User: What chemical problem does this site on the DUF433 domain-containing protein from a Verrucomicrobiota bacterium pose for an 84-residue minibinder?

Target sequence: MQVVEPITHIRRDERGVAWIDDSNTKVIEVAMDHVAYGWNAQEIHAAHPHLSLGAIHAALSYYHDHKVQLDEQMERQLENYRKLRAEAPGQLKRESLEKRLGAK

Starting binder: SKEFLKIVFKEIRKAREEGNPKRMFLYVIDLIKFLEQDPELFKVAMGHRKELEFLVGQAAEKMPELRSLLKSKLLKAIKIHLNQ

The two are predicted to dock like this:
Amino acid sequence: MQVVEPITHIRRDERGVAWIDDSNTKVIEVAMDHVAYGWNAQEIHAAHPHLSLGAIHAALSYYHDHKVQLDEQMERQLENYRKLRAEAPGQLKRESLEKRLGAK
Amino acid sequence: SKEFLKIVFKEIRKAREEGNPKRMFLYVIDLIKFLEQDPELFKVAMGHRKELEFLVGQAAEKMPELRSLLKSKLLKAIKIHLNQ
Repeated sequence: MQVVEPITHIRRDERGVAWIDDSNTKVIEVAMDHVAYGWNAQEIHAAHPHLSLGAIHAALSYYHDHKVQLDEQMERQLENYRKLRAEAPGQLKRESLEKRLGAK
Repeated sequence: SKEFLKIVFKEIRKAREEGNPKRMFLYVIDLIKFLEQDPELFKVAMGHRKELEFLVGQAAEKMPELRSLLKSKLLKAIKIHLNQ
């Protein structure tokens, strides 16, 4: 018997974005945890307790099947963040805020 | 501590009220870094989880192209302190 069982859990919206079930979690979010922090499926599950391990593995499988595209999207996000931080006039500084609290 | 967290929340709300989504986003990132580095502040922040989640959500909504990065940084900070 030759039945191809589709990999479940992954849906694409009309913009082509890959989502996990109806969970408000994108595949790229799971992929970013994996790539940026080196998390395995169990560690990702700890951070996303409403996703099943099956859903997480499906997301990682999807990531590896679309790796070039998703890596480029992650790199764009990181570059956009770096540019944003470089252009900002300032950031919240712990020392400065603690001084305002009246360390006296 | 609680007072420090309230000042940080105030700065984030100020950036939101001024219509400066880039500054709001960066200030939320700064808050997450404080939480990652400071277990006592993290504990206090969990007592104000609704406000934290609201501000993070607003930042993500205003900068949707950086939503995934923002969520990932928050989850890392949470994971560090929950011994996951």

Expert: The site mixes greasy and charged surfaces. The target offers leucines and aromatic rings to pack against, but acidic and basic side chains lie among them, and burying a charge without a partner is costly. All structures and outcomes here are computed rather than measured. Each candidate mutates the reference, the best binder so far, and is compared with it.

User: What about Lys33Arg with Leu66Met? Lys33 sits near the like charge of target Arg85, and loop residue Leu66 packs against target Gln77, Asn80 and Tyr81.

Expert: Predicted binding is about the same, so neither is kept. Arg33 hydrogen-bonds to the target's Leu92 backbone, while Met66 keeps Asn80 and Tyr81 but leaves Gln77.

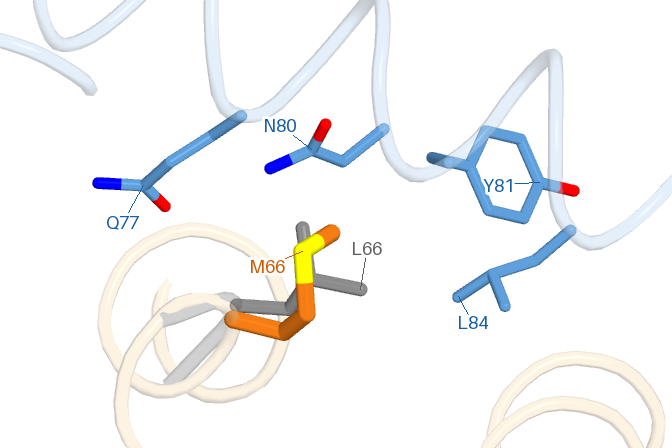
Leu66Met by target Gln77, Asn80, Tyr81 and Leu84, with the old side chain gray, the new orange and target residues blue. Dashes in these pictures mark polar contacts in a single prediction; the discussion ignores those that don't recur across predictions.

User: In helix 2, Lys22 rests on target Leu84. What does Lys22Ala do?

Expert: The predicted effect is neutral. Alanine still reaches Leu84, suggesting that the long chain and its charge are dispensable.

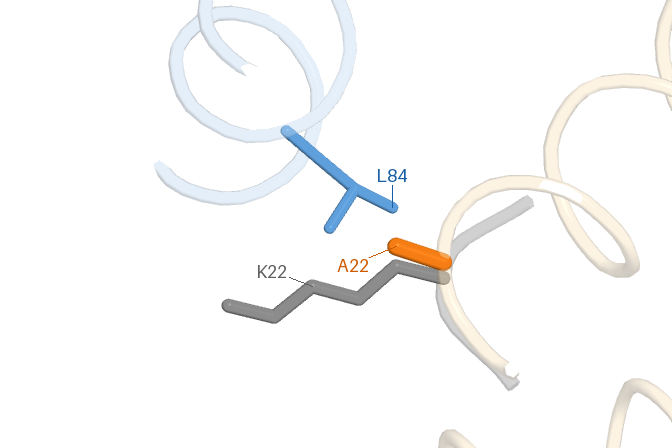
Lys22Ala beside target Leu84.

User: And Phe4Asp with Ser68His? Phe4, in helix 1, packs against target Arg94, Leu97, Glu98 and Leu101; Ser68, in helix 4, only grazes the surface around target Glu29.

Expert: That is a large predicted loss, and the pair is dropped. The binder has no reliable placement, so new contacts cannot be described. Putting a small acid where a ring meets leucines is plausibly costly, but His68 may share the blame.

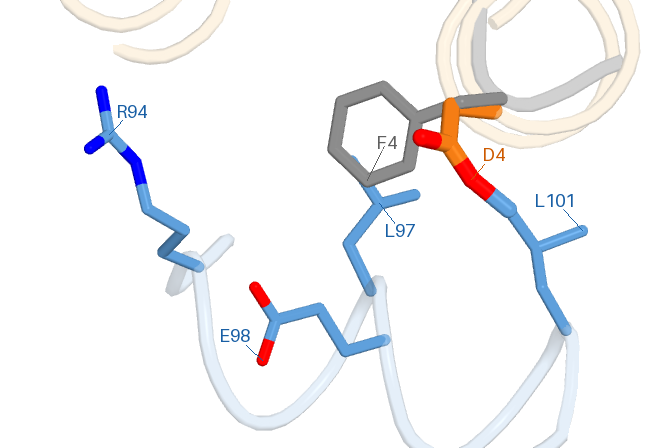
Phe4Asp with target Arg94, Leu97, Glu98 and Leu101.

User: How does Leu66Ile affect the packing on target Gln77, Asn80 and Tyr81?

Expert: No real change in binding is expected. Isoleucine holds Gln77 and Asn80 but loses Tyr81, so the exact hydrophobic shape seems negotiable here.

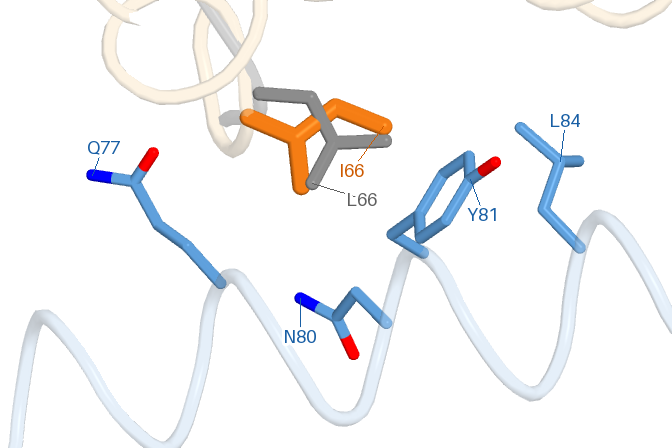
Leu66Ile near target Gln77, Asn80, Tyr81 and Leu84.

User: Ile7, in helix 1, leans on target Leu101. What happens with Ile7Glu?

Expert: The complex is predicted to be about as stable. Glutamate trades that packing for a salt bridge to target Arg100, perhaps an even exchange.

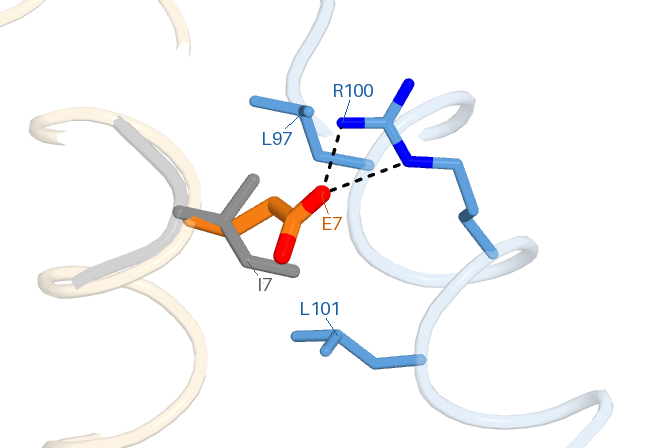
Ile7Glu with target Leu97, Arg100 and Leu101.

User: What of Ile29Asp, in helix 2, where isoleucine packs against target Tyr81?

Expert: It is expected to bind about equally well. Aspartate still meets Tyr81, hydrogen-bonds to it and pairs with target Arg85. Contacts lost elsewhere, including binder Lys71's salt bridge to target Glu29, may offset this.

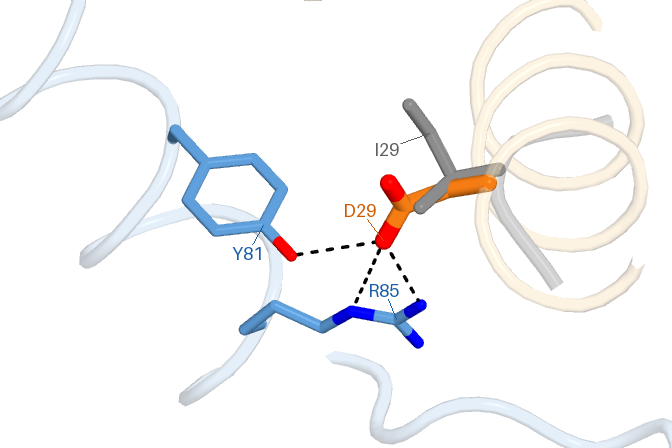
Ile29Asp beside target Tyr81 and Arg85.

User: How about Arg23Ala with Leu41Glu? Arg23 brushes target Pro89, and Leu41, in helix 3, just reaches target Arg94.

Expert: Neither a gain nor a loss is predicted. Ala23 makes no lasting contact. Glu41 forms a salt bridge with Arg94 as binder Asp38 loses its own, so one acid apparently just replaces another.

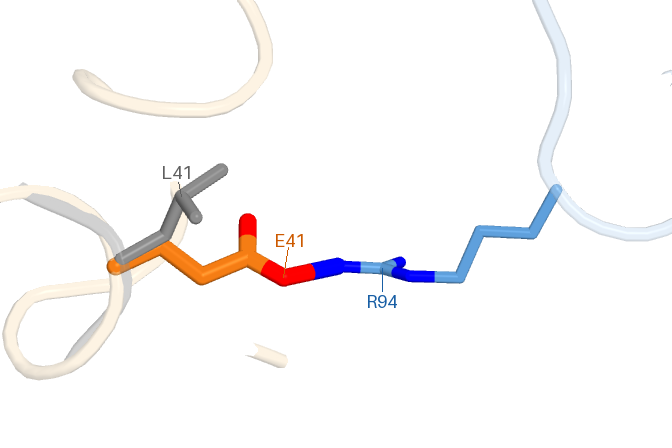
Leu41Glu next to target Arg94.

User: Leu31, in helix 2, has no persistent target contact. Does Leu31Phe matter?

Expert: Predicted binding stays level. The ring does not engage the target either, which probably explains why.

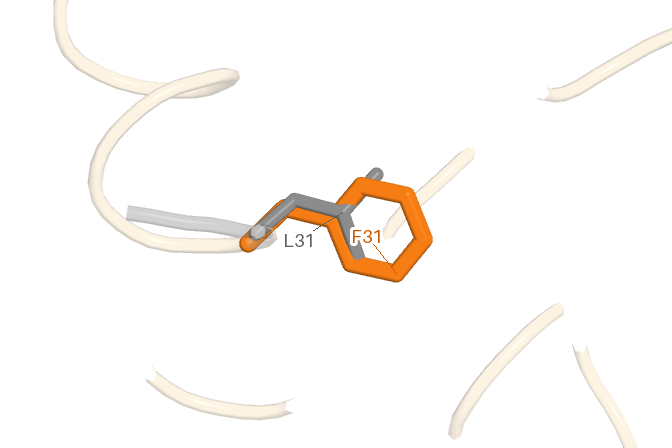
Leu31Phe, with no target residue close enough to draw.

User: What about Glu11Asp with Asp38Glu? Glu11 touches target Leu92 and pairs with Arg100; Asp38, in a loop, packs and pairs with target Arg94.

Expert: The predicted effect is negligible. Both acids keep their partners, probably because flexible arginines accommodate a change in length. The starting binder remains the reference.

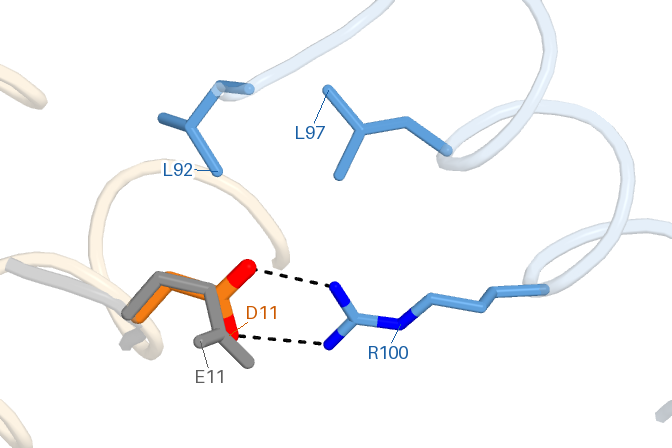
Glu11Asp with target Leu92, Leu97 and Arg100.

User: And Ser68Tyr with Ser72Gly, in helix 4? Ser68 hardly meets the target, while Ser72 packs on target Met32 and hydrogen-bonds to Asp33 and Tyr37.

Expert: This pair is predicted to destabilize the complex and is dropped. Tyr68 packs against target Glu29 and Gln77, but Gly72 loses the hydrogen bonds, and binder Leu69 loses its backbone bond to Gln77. The missing hydroxyl and glycine's poor helix propensity are plausible causes, though tyrosine's bulk could contribute.

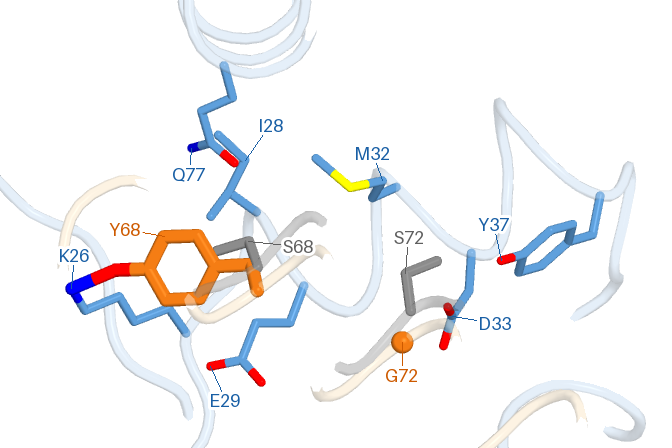
Ser68Tyr and Ser72Gly among target Glu29, Met32, Asp33, Tyr37 and Gln77.

User: What do Leu69Tyr and Lys79Trp do in that helix? Leu69 packs on target Leu78 and Tyr81, its backbone bonded to Gln77. Lys79 lies against target Trp39 and pairs with Glu43.

Expert: Expected affinity is essentially unchanged, so neither is kept. Tyr69 retains the backbone bond and Tyr81, while Trp79 touches only Trp39. The larger rings seem to bring no net benefit.

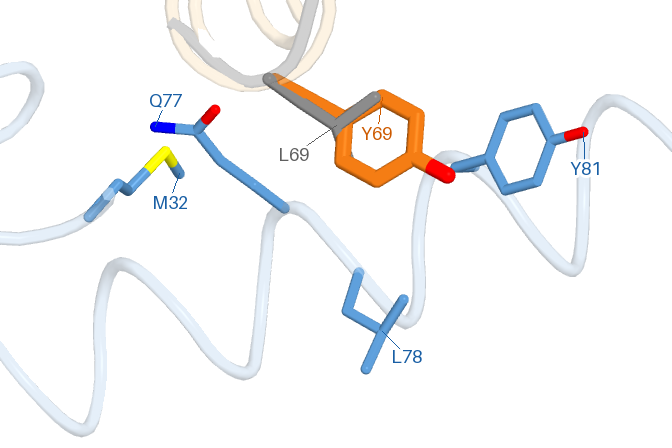
Leu69Tyr with target Met32, Gln77, Leu78 and Tyr81.

User: How about Lys76Tyr with Lys79Met? Lys76 rests on target Tyr37, and Lys79 on target Trp39 and Glu43.

Expert: The pair gives a predicted gain, and both mutations enter the reference. Tyr76 packs against Tyr37. Met79 gives up the salt bridge but fits against target Trp39, Ala46 and Ala47, alanines that tryptophan does not reach. Less charged side chains probably suit this patch, though neither mutation can be credited alone.

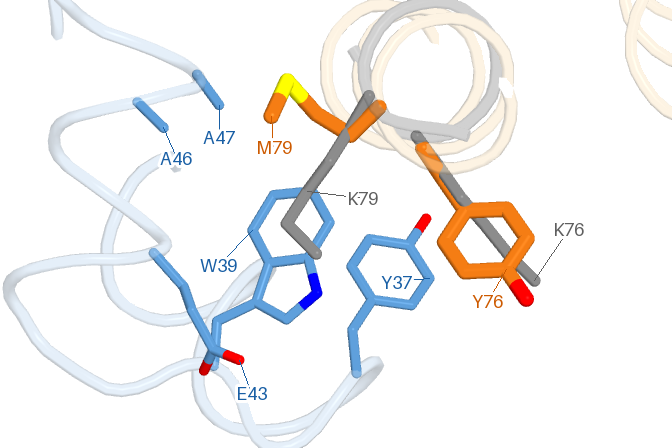
Lys79Met and Lys76Tyr with target Tyr37, Trp39, Glu43, Ala46 and Ala47.

User: What about Arg67His? This helix 4 arginine packs on target Trp19, hydrogen-bonds to Asn24 and pairs with Glu29, though it lies near the positive Lys26.

Expert: This is expected to be a weaker binder, so arginine stays. Histidine merely brushes target Gln77. Shorter and mostly uncharged, it probably cannot replace arginine's reach or ion pairing.

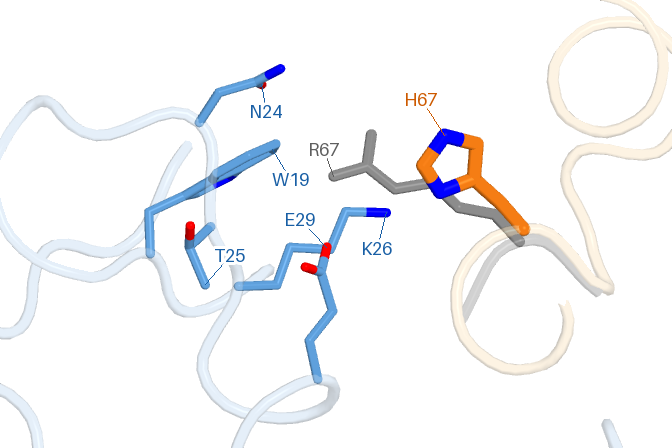
Arg67His near target Trp19, Asn24, Lys26 and Glu29.

User: Phe25, in helix 2, packs against target Tyr81 and Leu84. What does Phe25Ile do?

Expert: The predicted effect is negative, and phenylalanine is retained. Isoleucine loses Tyr81 and scarcely reaches Leu84, suggesting that this position needs the ring's size and shape as well as its hydrophobicity.

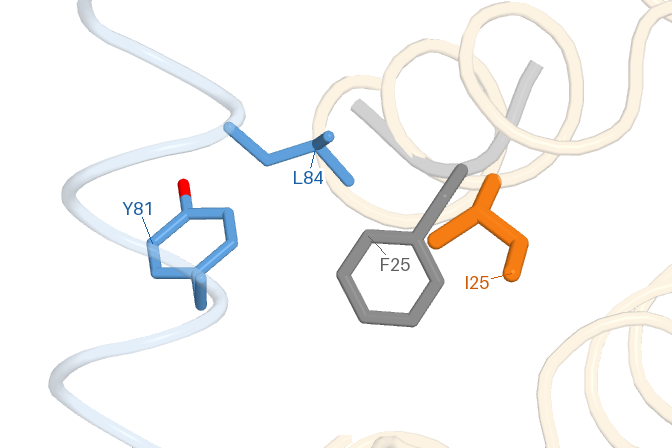
Phe25Ile beside target Tyr81 and Leu84.

User: And Glu3Asp with Ser68Glu? Glu3, in helix 1, grazes target Leu101. Ser68 now hydrogen-bonds to target Glu29 and packs against it and Met32.

Expert: Together they are predicted to stabilize the complex, and both join the reference. Asp3 packs on Leu101. Glu68 pairs with target Lys26, hydrogen-bonds to Gln77 and packs on Ile28 and Glu29, despite the latter's like charge. That network is a likely cause, and neither histidine nor tyrosine here could offer Lys26 a negative charge, but every change at this position comes with a second mutation.

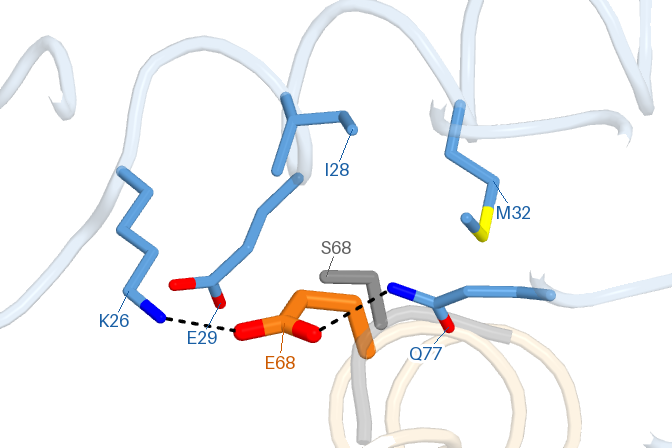
Ser68Glu among target Lys26, Ile28, Glu29, Met32 and Gln77.

User: Leu75, in helix 4, packs against target Trp39, Ala47 and His48. What happens with Leu75Arg?

Expert: It is expected to be a stronger binder and becomes the reference. Arginine leaves Trp39 but keeps Ala47 and His48, hydrogen-bonds to His48 and forms salt bridges with target Glu29 and Asp33. Binder Glu68 also no longer crowds Glu29's charge. Arginine probably suits this border because its stem packs while its tip reaches the acids.

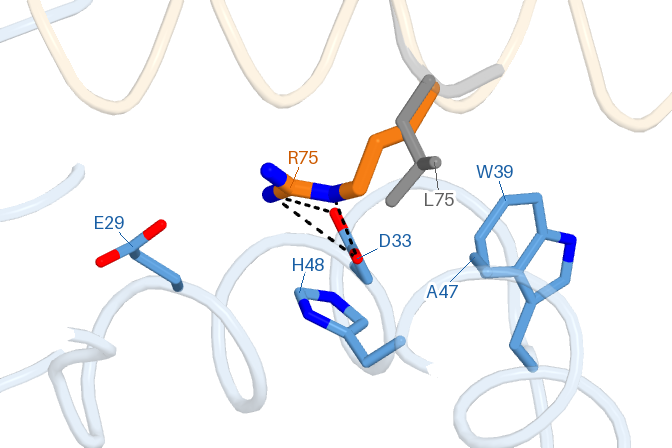
Leu75Arg with target Glu29, Asp33, Trp39, Ala47 and His48.

User: Which design comes out best overall?

Expert: The one carrying Glu3Asp, Ser68Glu, Leu75Arg, Lys76Tyr and Lys79Met. It shows a large predicted gain over the start, with a confidently modelled interface.

Final binder: SKDFLKIVFKEIRKAREEGNPKRMFLYVIDLIKFLEQDPELFKVAMGHRKELEFLVGQAAEKMPELRELLKSKLRYAIMIHLNQ

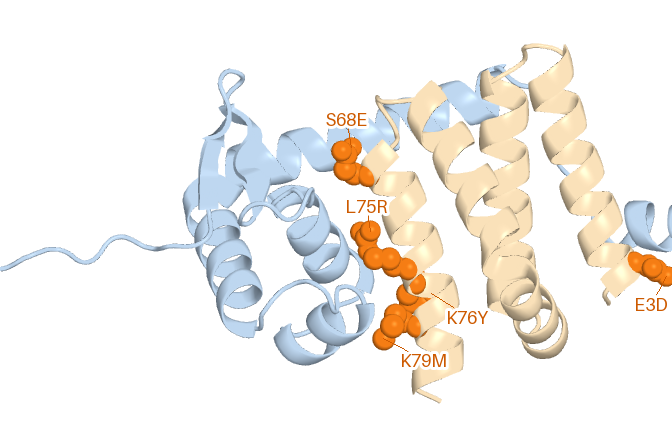
The whole final complex, with the target pale blue, the binder pale orange and side chains that differ from the start as orange spheres.

User: So what does this target want from a binder?

Expert: The predictions favor a helix 4 matched to both charge and shape. The clearest single gain is binder Arg75, facing target Glu29 and Asp33. With support from paired mutations only, they also favor an acid at binder position 68 for target Lys26, a small hydrogen-bonding side chain at 72, an aromatic at 76 against target Tyr37, and a flexible hydrophobe at 79 beside target Trp39.

Elsewhere, they favor keeping binder Phe25 against target Tyr81 and Leu84, and probably Phe4 against target Leu97 and Leu101. Binder acids at 11, 30 and 38 pair with target Arg100, Arg85 and Arg94, although their necessity is untested. Positions 7, 22, 29, 31 and 66 tolerate the substitutions tried.

The predictions argue against isoleucine at binder position 25 and histidine at 67, although Arg67's favorable contacts fade in the final model. Less certainly, they disfavor aspartate at 4, glycine at 72 and rings at 68. A new salt bridge brings no predicted gain in the candidates where it comes at the expense of comparable contacts.